Side-chain requirements of a nanobody interface with YoeB

A binder to this site on YoeB, a putative bacterial mRNA interferase, had to cover hydrophobic strand residues while accommodating an acidic helix and loops bearing arginine, histidine and tyrosine. The chemical problem was to bury nonpolar surface without leaving nearby polar groups unpartnered. All structures were computed, and every effect on binding reflects a prediction model's judgement of the interface rather than a measurement.

Target sequence: MPSDERPLKLTWTLAAWEDYQYWQSQDKKTLKRINALIQDCLRHPFEGIGKPEPLRENLSGFWSRRIDETHRLVYCVDGEALVVIACRYHY

Starting nanobody sequence: QVQLQESGGGLVEAGGSLRLSCLGSGLTRRILIVGWFRQAPGKEREFVASILWEGGVSNYADSVKGRFTISRDNAKNTVYLQMSSLKPEDTAVYYCAGLEPGFVVVWGQGTQVTVSS

Co-folded model of the target and the binder:
């Protein structure tokens, strides 16, 4: 019987990919932080670094982790995919 | 600034259907998630459904699963709530809300849904 420890697929919304490209050109330190958060999400989507929290107003199923004081990684799990929704701005 | 306007409410018999619309203006790609909430008189506002604006992910309160469907039409900047098998306990003012940067939740003005027995 296969294990439930299969890695999540990594999926991006267009908005999230544009945010990632912004950091790639503007701030490599922030990009490295985002990479660490995504790697941790792929292992443990709901716990770990960056203070994972559900989004405000109980918008059920959506989560955030702290990139820094200003920026958040916003994501969800959809089936076997981690969906990165945004990685810029404060949500 | 993003503004949201609900429409489609009204009076309907139990077992009937309605479709609510939430029209956005001033939308950018920074509105990530849109939701529907409802508030009956004397009760707290409660979550009904949410949708990822770019599509593919939707969530529902247990009380409406299987009866309500949230959807979006990006060409019209509109999110819909299709309500079926309506019950008197679905009677409420329905609000749409959108998540904006800066922890700002933008609310519409609300539309009344009344389900008669």
């Amino acid at each position: 019987m296969p294990s439930d420890e299969r890695p999540l697929k990594l999926t991006w919304t267009l908005a999230a990919w544009e945010d990632y490209q912004y950091w790639q050109s503007q701030d490599k330190k922030t990009l490295k932080r985002i990479n660490a958060l995504i790697q941790d999400c792929l292992r443990h989507p709901f716990e770990g670094i960056g203070k994972p929290e559900p989004l405000r107003e109980n918008l059920s199923g959506f989560w955030s982790r702290r990139i820094d004081e200003t920026h958040r990684l916003v994501y969800c799990v959809d089936g076997e995919a981690l969906v990165v929704i945004a990685c810029r701005y404060h949500y | 600034q993003v503004q949201l306007q609900e429409s489609g409410g009204g009076l309907v018999e139990a077992g009937g259907s309605l479709r609510l619309s939430c029209l956005g203006s001033g939308l950018t790609r920074r509105i990530l998630i849109v939701g529907w909430f409802r508030q009956a008189p004397g009760k707290e506002r409660e979550f009904v459904a949410s949708i990822l604006w770019e599509g593919g992910v939707s969530n529902y309160a247990d009380s409406v699963k299987g009866r309500f469907t949230i959807s979006r039409d990006n060409a019209k900047n509109t999110v819909y709530l299709q309500m079926s098998s309506l019950k008197p306990e679905d009677t409420a003012v329905y609000y749409c809300a959108g998540l904006e940067p800066g922890f700002v939740v933008v609310w519409g003005q609300g539309t009344q849904v009344t389900v008669s027995s």

Numbering runs sequentially along each chain, without an antibody scheme. Target residues are identified as such, and all others belong to the nanobody. At each step a script introduced a pair of mutations into the parent, the best design so far, and only an improvement replaced it.

The first step changed E to N at position 54 in CDR2 and G to T at position 102 in CDR3. E54 had lain against target T13 and L14 and hydrogen-bonded to the backbone of target L14 and A15, while G102 had a backbone bond with target H90. Predicted affinity fell. T102 engaged target Y91, but N54 made no steady contact. A shorter, neutral side chain may be less suited to capping the start of a helix.

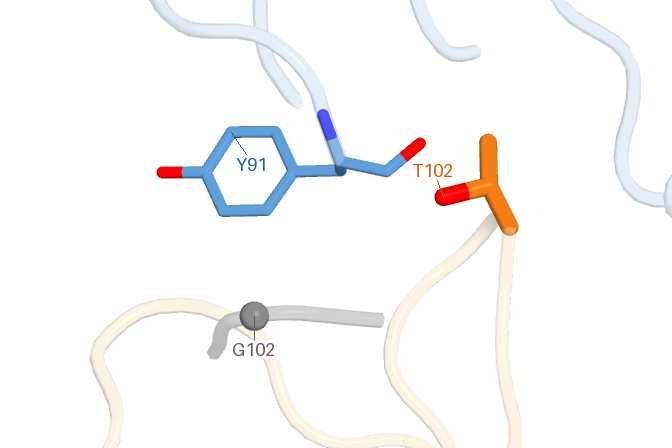
G to T at position 102 near target Y91, with the old binder overlaid on the new pose, the old side chain gray, the new one orange and the target blue. Dashes in these pictures mark polar contacts in a single prediction; some don't hold up in repeat predictions, and the text doesn't count them.

Next came R to I at position 30 in CDR1 and N to T at position 59 in CDR2. R30 had formed a salt bridge with target D19 and contacted target Y89 and Y91; N59 had bonded to the backbone of target S60. The modelled interface deteriorated severely. The complex could not be placed reliably, so no contacts were available to explain why.

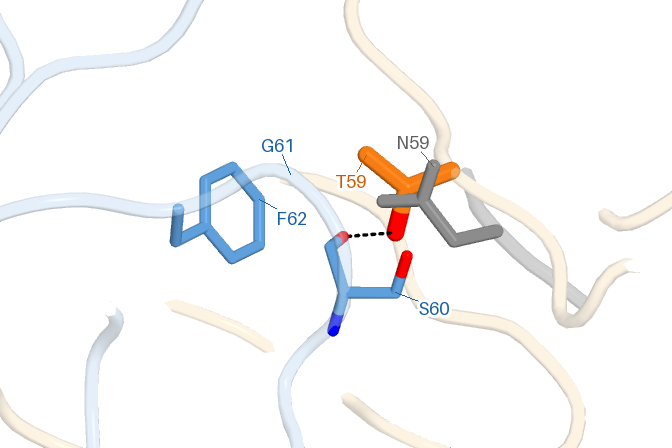
N to T at position 59, with target S60, G61 and F62.

The third step altered CDR3, with G to N at position 102 and F to L at position 103. G102 had bonded to target H90, and F103 had rested against target R56 and H90. The pair was predicted to strengthen binding, and this design became the parent. N102 lay against target Y89, L103 met target R72, and P101 gained contact with target H90. The smaller leucine may have let the loop settle differently, although the effects of the two mutations were not separated.

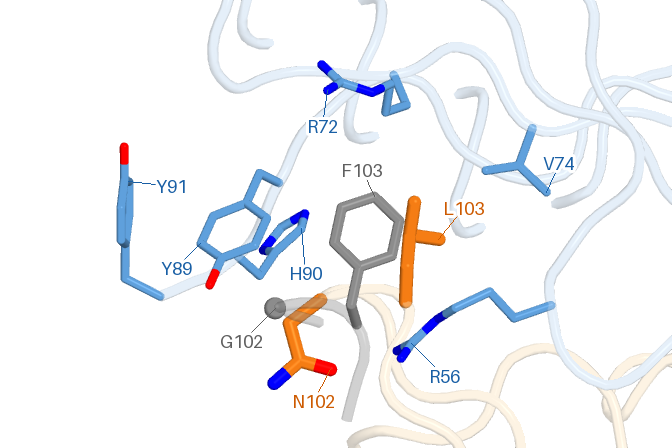
F to L at position 103 and G to N at position 102, with target R56, R72 and Y89 to Y91.

The fourth step combined L to I at position 52, which touched target F62 and I85, with P to R at position 101, which touched target H90. Predicted affinity rose, and both were carried forward. I52 kept the same hydrophobic partners. R101 formed a salt bridge with target E18 and bonded to the backbone of target A15 and H90. A positive charge plausibly suited the acidic helix, and removing proline also freed a backbone hydrogen-bond donor.

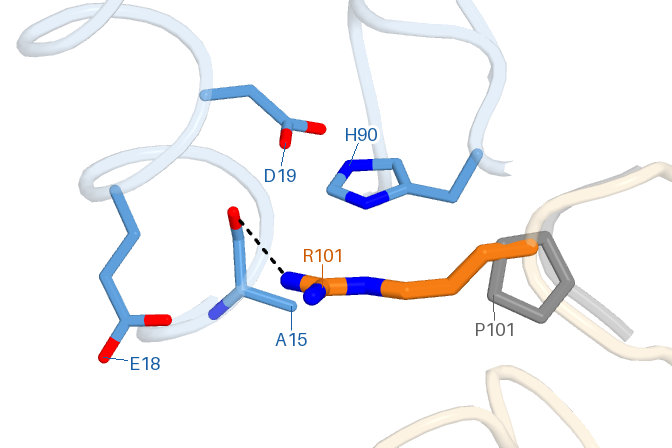
P to R at position 101, with target A15, E18, D19 and H90.

In the fifth step, G to M at position 55, previously without a steady partner, accompanied L to Y at position 99, which had touched target L59. These mutations were predicted to diminish binding greatly. M55 reached target V83, and Y99 contacted target L55, R56 and L59, but R30 lost its bonds to the backbone of target H90 and Y91. The added bulk may have shifted the nanobody.

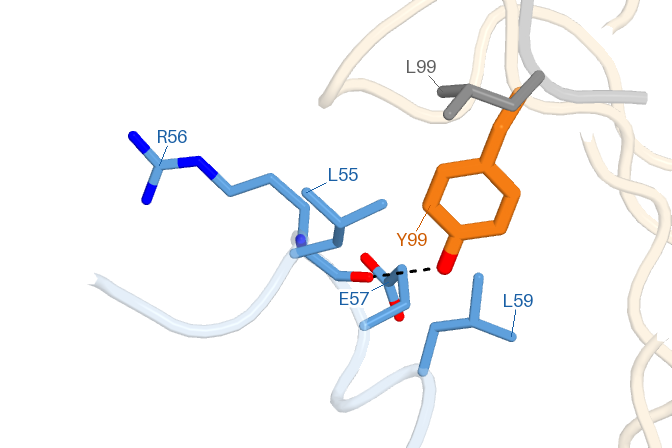
L to Y at position 99, with target L55, R56, E57 and L59.

The sixth step introduced N to W at position 59 and L to W at position 103. N59 had bonded to target S60, and L103 had touched target R72. Predicted affinity fell steeply. W59 spread over target S60 to F62 and C76, and W103 lay among target L55, R72, V74 and Y89 to Y91. R30 again lost its backbone partners, suggesting that broader packing came at the expense of polar geometry.

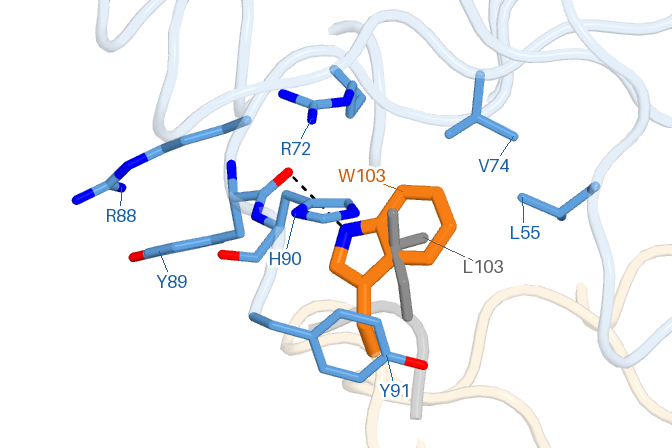
L to W at position 103, with target L55, R72, V74 and R88 to Y91.

The seventh step changed T to V at position 28 and V to D at position 105, neither of which had steadily touched the target. The modelled interface improved, giving a new parent. V28 still had no steady partner, whereas D105 formed a salt bridge with target R56. I33 and framework F47 gained contact with target L59, and L99 moved from that residue to target L55. Either the charge pairing or this repacking could have contributed.

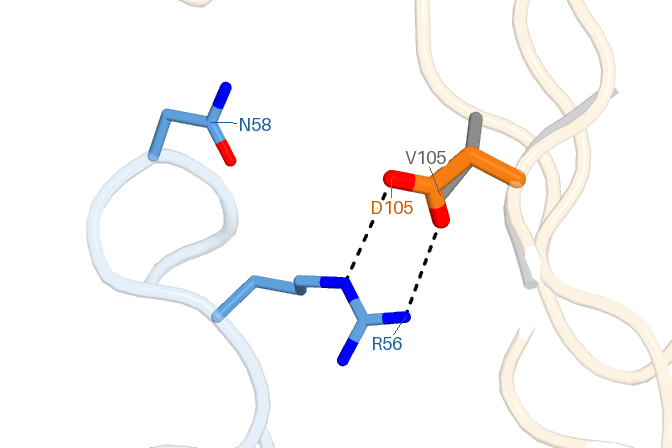
V to D at position 105, with target R56 and N58.

L to M at position 32 and R to H at position 101 followed. L32 had packed against target I85 and A86; R101 contacted target A15 and H90, and its salt bridge was now with target D19. The combination was predicted to weaken binding. M32 touched target V74 and I85, while H101 retained only packing against target H90. Histidine, shorter and mostly neutral, was probably a poor substitute for arginine.

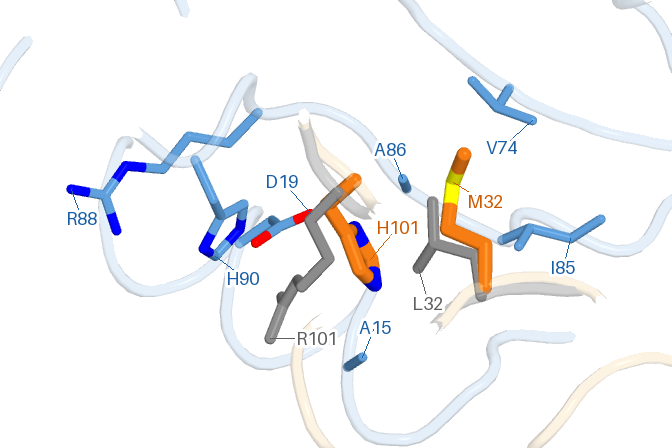
R to H at position 101 and L to M at position 32, with target A15, D19, V74, I85, A86 and H90.

The ninth step paired R to Y at position 30 with L to F at position 103. R30 had bonded to the backbone of target H90 and Y91, while L103 had touched target R72 and bonded through its backbone to target R56. Predicted affinity dropped sharply. F103 gained contact with target L55, V74 and Y91, but Y30 had no steady partner and R101 left target A15. The new packing apparently could not offset the lost hydrogen bonds.

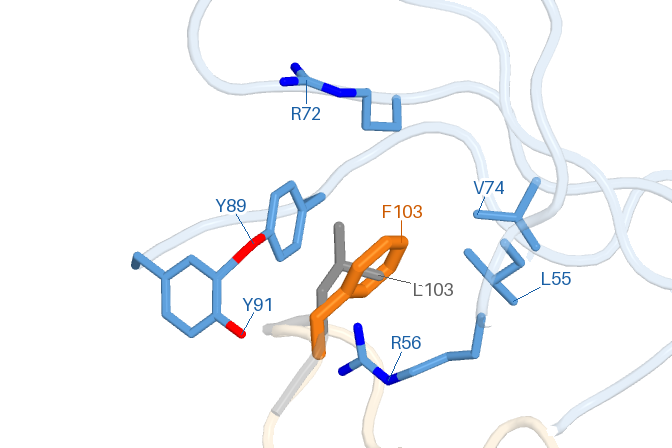
L to F at position 103, with target L55, R56, R72, V74, Y89 and Y91.

The tenth step made R to L at position 30 and D to W at position 105, replacing residues bonded to the target's terminal backbone and to target R56, respectively. The modelled interface deteriorated. L30 made no steady contact, W105 lay against target E57, and L103 lost its bond to target R56. Leucine's lack of side-chain donors was one likely cost.

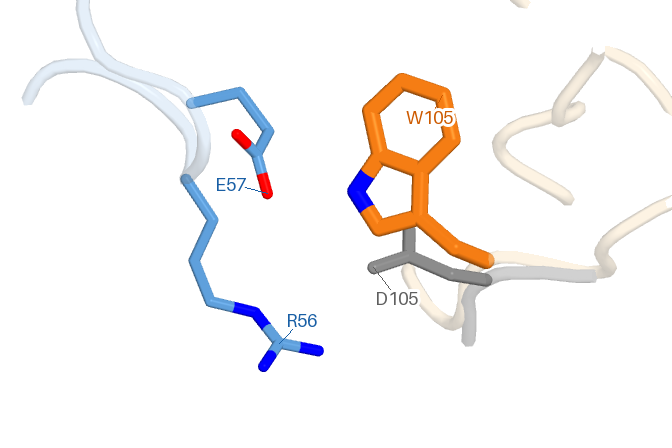
D to W at position 105, with target R56 and E57.

In the eleventh step, R to V at position 30 came with L to D at position 103. The old residues had engaged target H90 and Y91, and target R56 and R72, respectively. A large fall in predicted affinity followed. D103 formed a salt bridge with target R56, but V30 found no steady partner and R101 lost its hydrogen bonds to target H90. As with tyrosine and leucine, valine seemed unable to take over the role of R30.

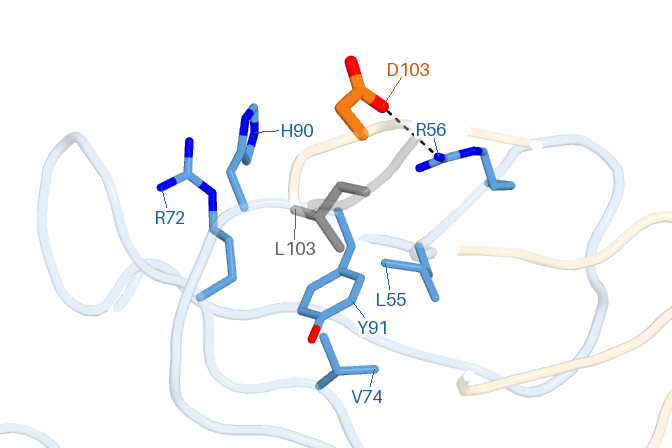
L to D at position 103, with target L55, R56, R72, V74, H90 and Y91.

The twelfth step changed L to F at position 32 and I to G at position 52. Both old residues had touched target I85, with L32 also meeting target A86 and I52 meeting target F62. Binding was predicted to weaken drastically. No reliable arrangement of the complex emerged, so crowding by phenylalanine and a cavity left by glycine remained conjectures.

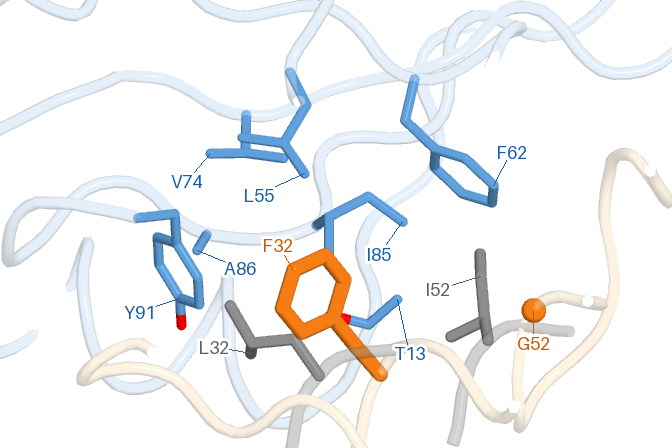
L to F at position 32 and I to G at position 52, with target F62, I85, A86 and their neighbours.

The thirteenth step combined I to V at position 33, which touched target L59 and F62, with R to F at position 101, which linked target A15, D19 and H90. The modelled interface deteriorated greatly. V33 kept its partners, but F101 touched only target Y89, and R30 lost its backbone bonds. An uncharged ring probably could not sustain this polar network.

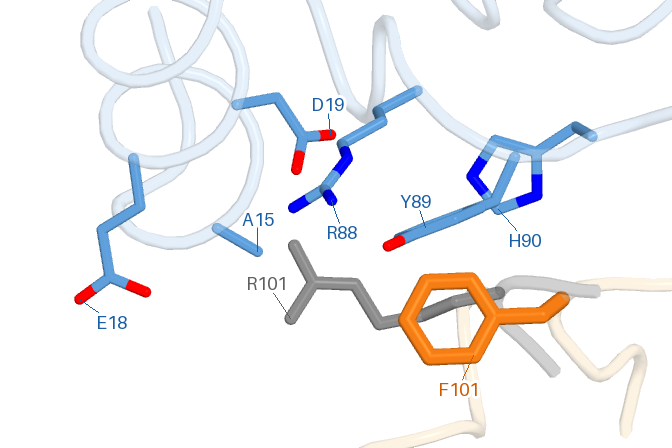
R to F at position 101, with target A15, E18, D19 and R88 to H90.

Then came I to D at position 52, against target F62 and I85, and N to V at position 102, against target Y89. These mutations were predicted to diminish binding substantially. D52 remained on the hydrophobic patch, where shielding a carboxylate from water was probably costly. V102 only grazed target H90, and the bonds made by R30 disappeared.

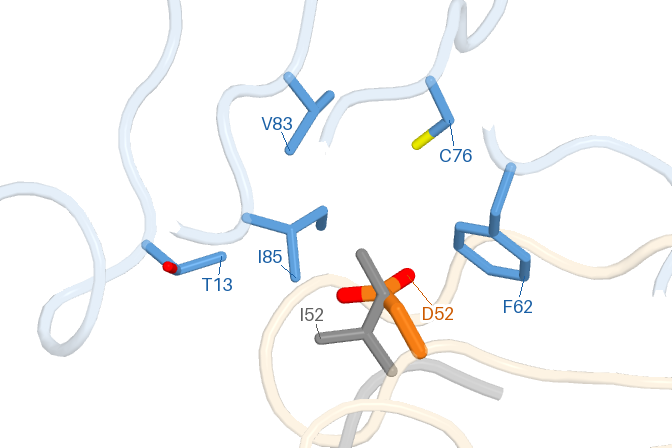
I to D at position 52, with target T13, F62, C76, V83 and I85.

The fifteenth step changed N to D at both position 59 and position 102. N59 by now only brushed target S60 to F62, while N102 lay against target Y89. Predicted affinity fell. D59 still skimmed target S60 and D102 still met target Y89, so the contacts offered little explanation; the added negative charge may have been unfavorable.

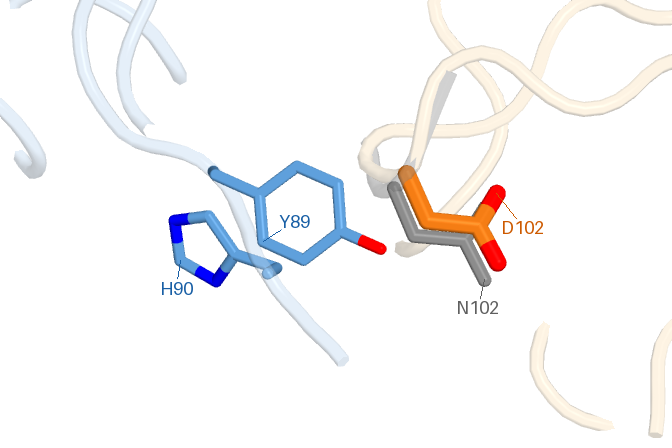
N to D at position 102, with target Y89 and H90.

The sixteenth step introduced S to A at position 50, which lightly touched target L59, S60 and F62, and D to Q at position 105, the salt-bridge partner of target R56. Predicted affinity was essentially unchanged, and the parent was retained. A50 packed against target F62 and Q105 against target E57. The salt bridge thus appeared dispensable, unless alanine compensated for its loss.

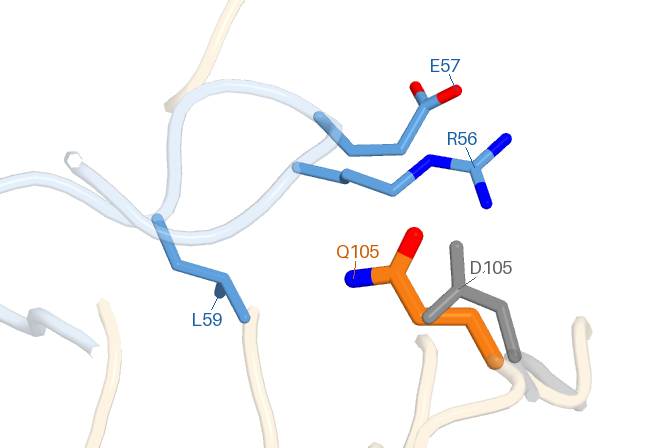
D to Q at position 105, with target R56, E57 and L59.

The seventeenth step changed R to V at position 101 and L to I at position 103. R101 had engaged target A15, D19 and H90, and L103 target R56 and R72. The pair was predicted to weaken binding severely. V101 moved onto target Y89 and Y91, I103 onto target H90 and Y91, and R30 lost its bonds there. Both new residues branch near the backbone, which may have reshaped CDR3.

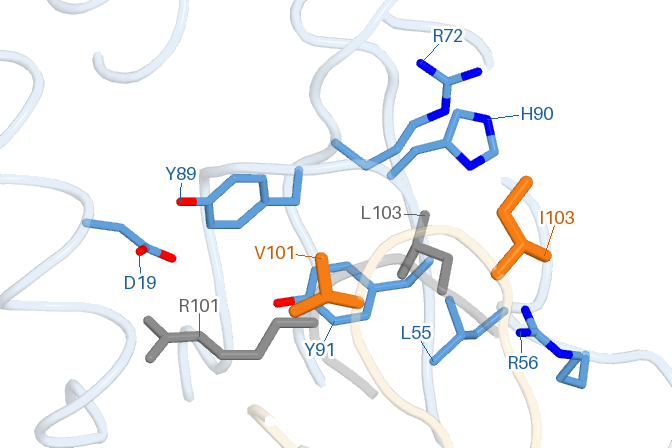
R to V at position 101 and L to I at position 103, with target D19, R56, R72 and Y89 to Y91.

The eighteenth step paired R to K at position 101, which contacted target A15, D19 and H90, with N to S at position 102, which touched target Y89. The modelled interface held about level, leaving the parent in place. K101 lost the helix contacts but kept the backbone bond with target H90, and S102 also bonded to that backbone while touching target Y89. A long, positive side chain may therefore have mattered more than the particular salt bridge.

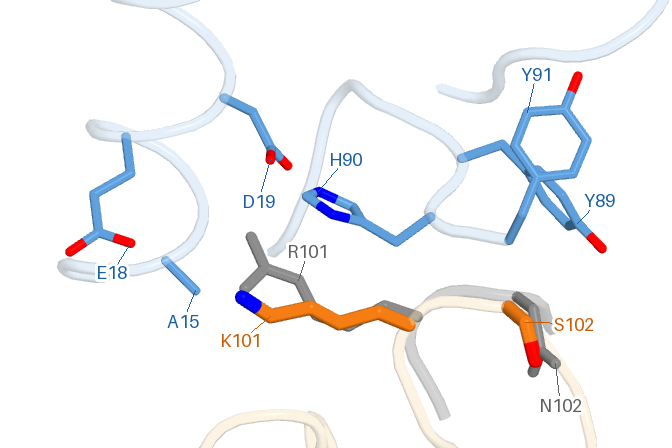
R to K at position 101 and N to S at position 102, with target A15, E18, D19 and Y89 to Y91.

The best design was the one from the seventh step, whose confidently modelled interface was greatly improved over the start. It carried V28, I52, R101, N102, L103 and D105.

Final nanobody sequence: QVQLQESGGGLVEAGGSLRLSCLGSGLVRRILIVGWFRQAPGKEREFVASIIWEGGVSNYADSVKGRFTISRDNAKNTVYLQMSSLKPEDTAVYYCAGLERNLVDVWGQGTQVTVSS

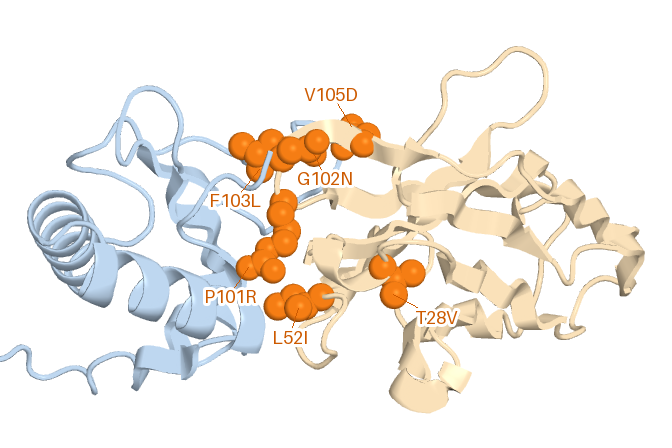
The final complex, with the target pale blue, the nanobody pale orange and the side chains that differ from the start as orange spheres.

Although paired mutations left individual contributions uncertain, the predictions favored a hydrophobic centre bordered by polar anchors. Aliphatic residues at positions 32, 33 and 52 covered target L59, F62, I85 and A86. Around them, the preferred residues were R30 at the backbone of target H90 and Y91, E54 at the start of the helix, and arginine or lysine at position 101. Position 102 favored a small, neutral, polar residue and position 103 leucine, while position 105 accepted aspartate or glutamine. The predictions argued against replacing R30 or E54, placing uncharged residues at position 101, putting charge or glycine at position 52, and adding aromatic bulk at positions 99 and 103, even where it brought more contact.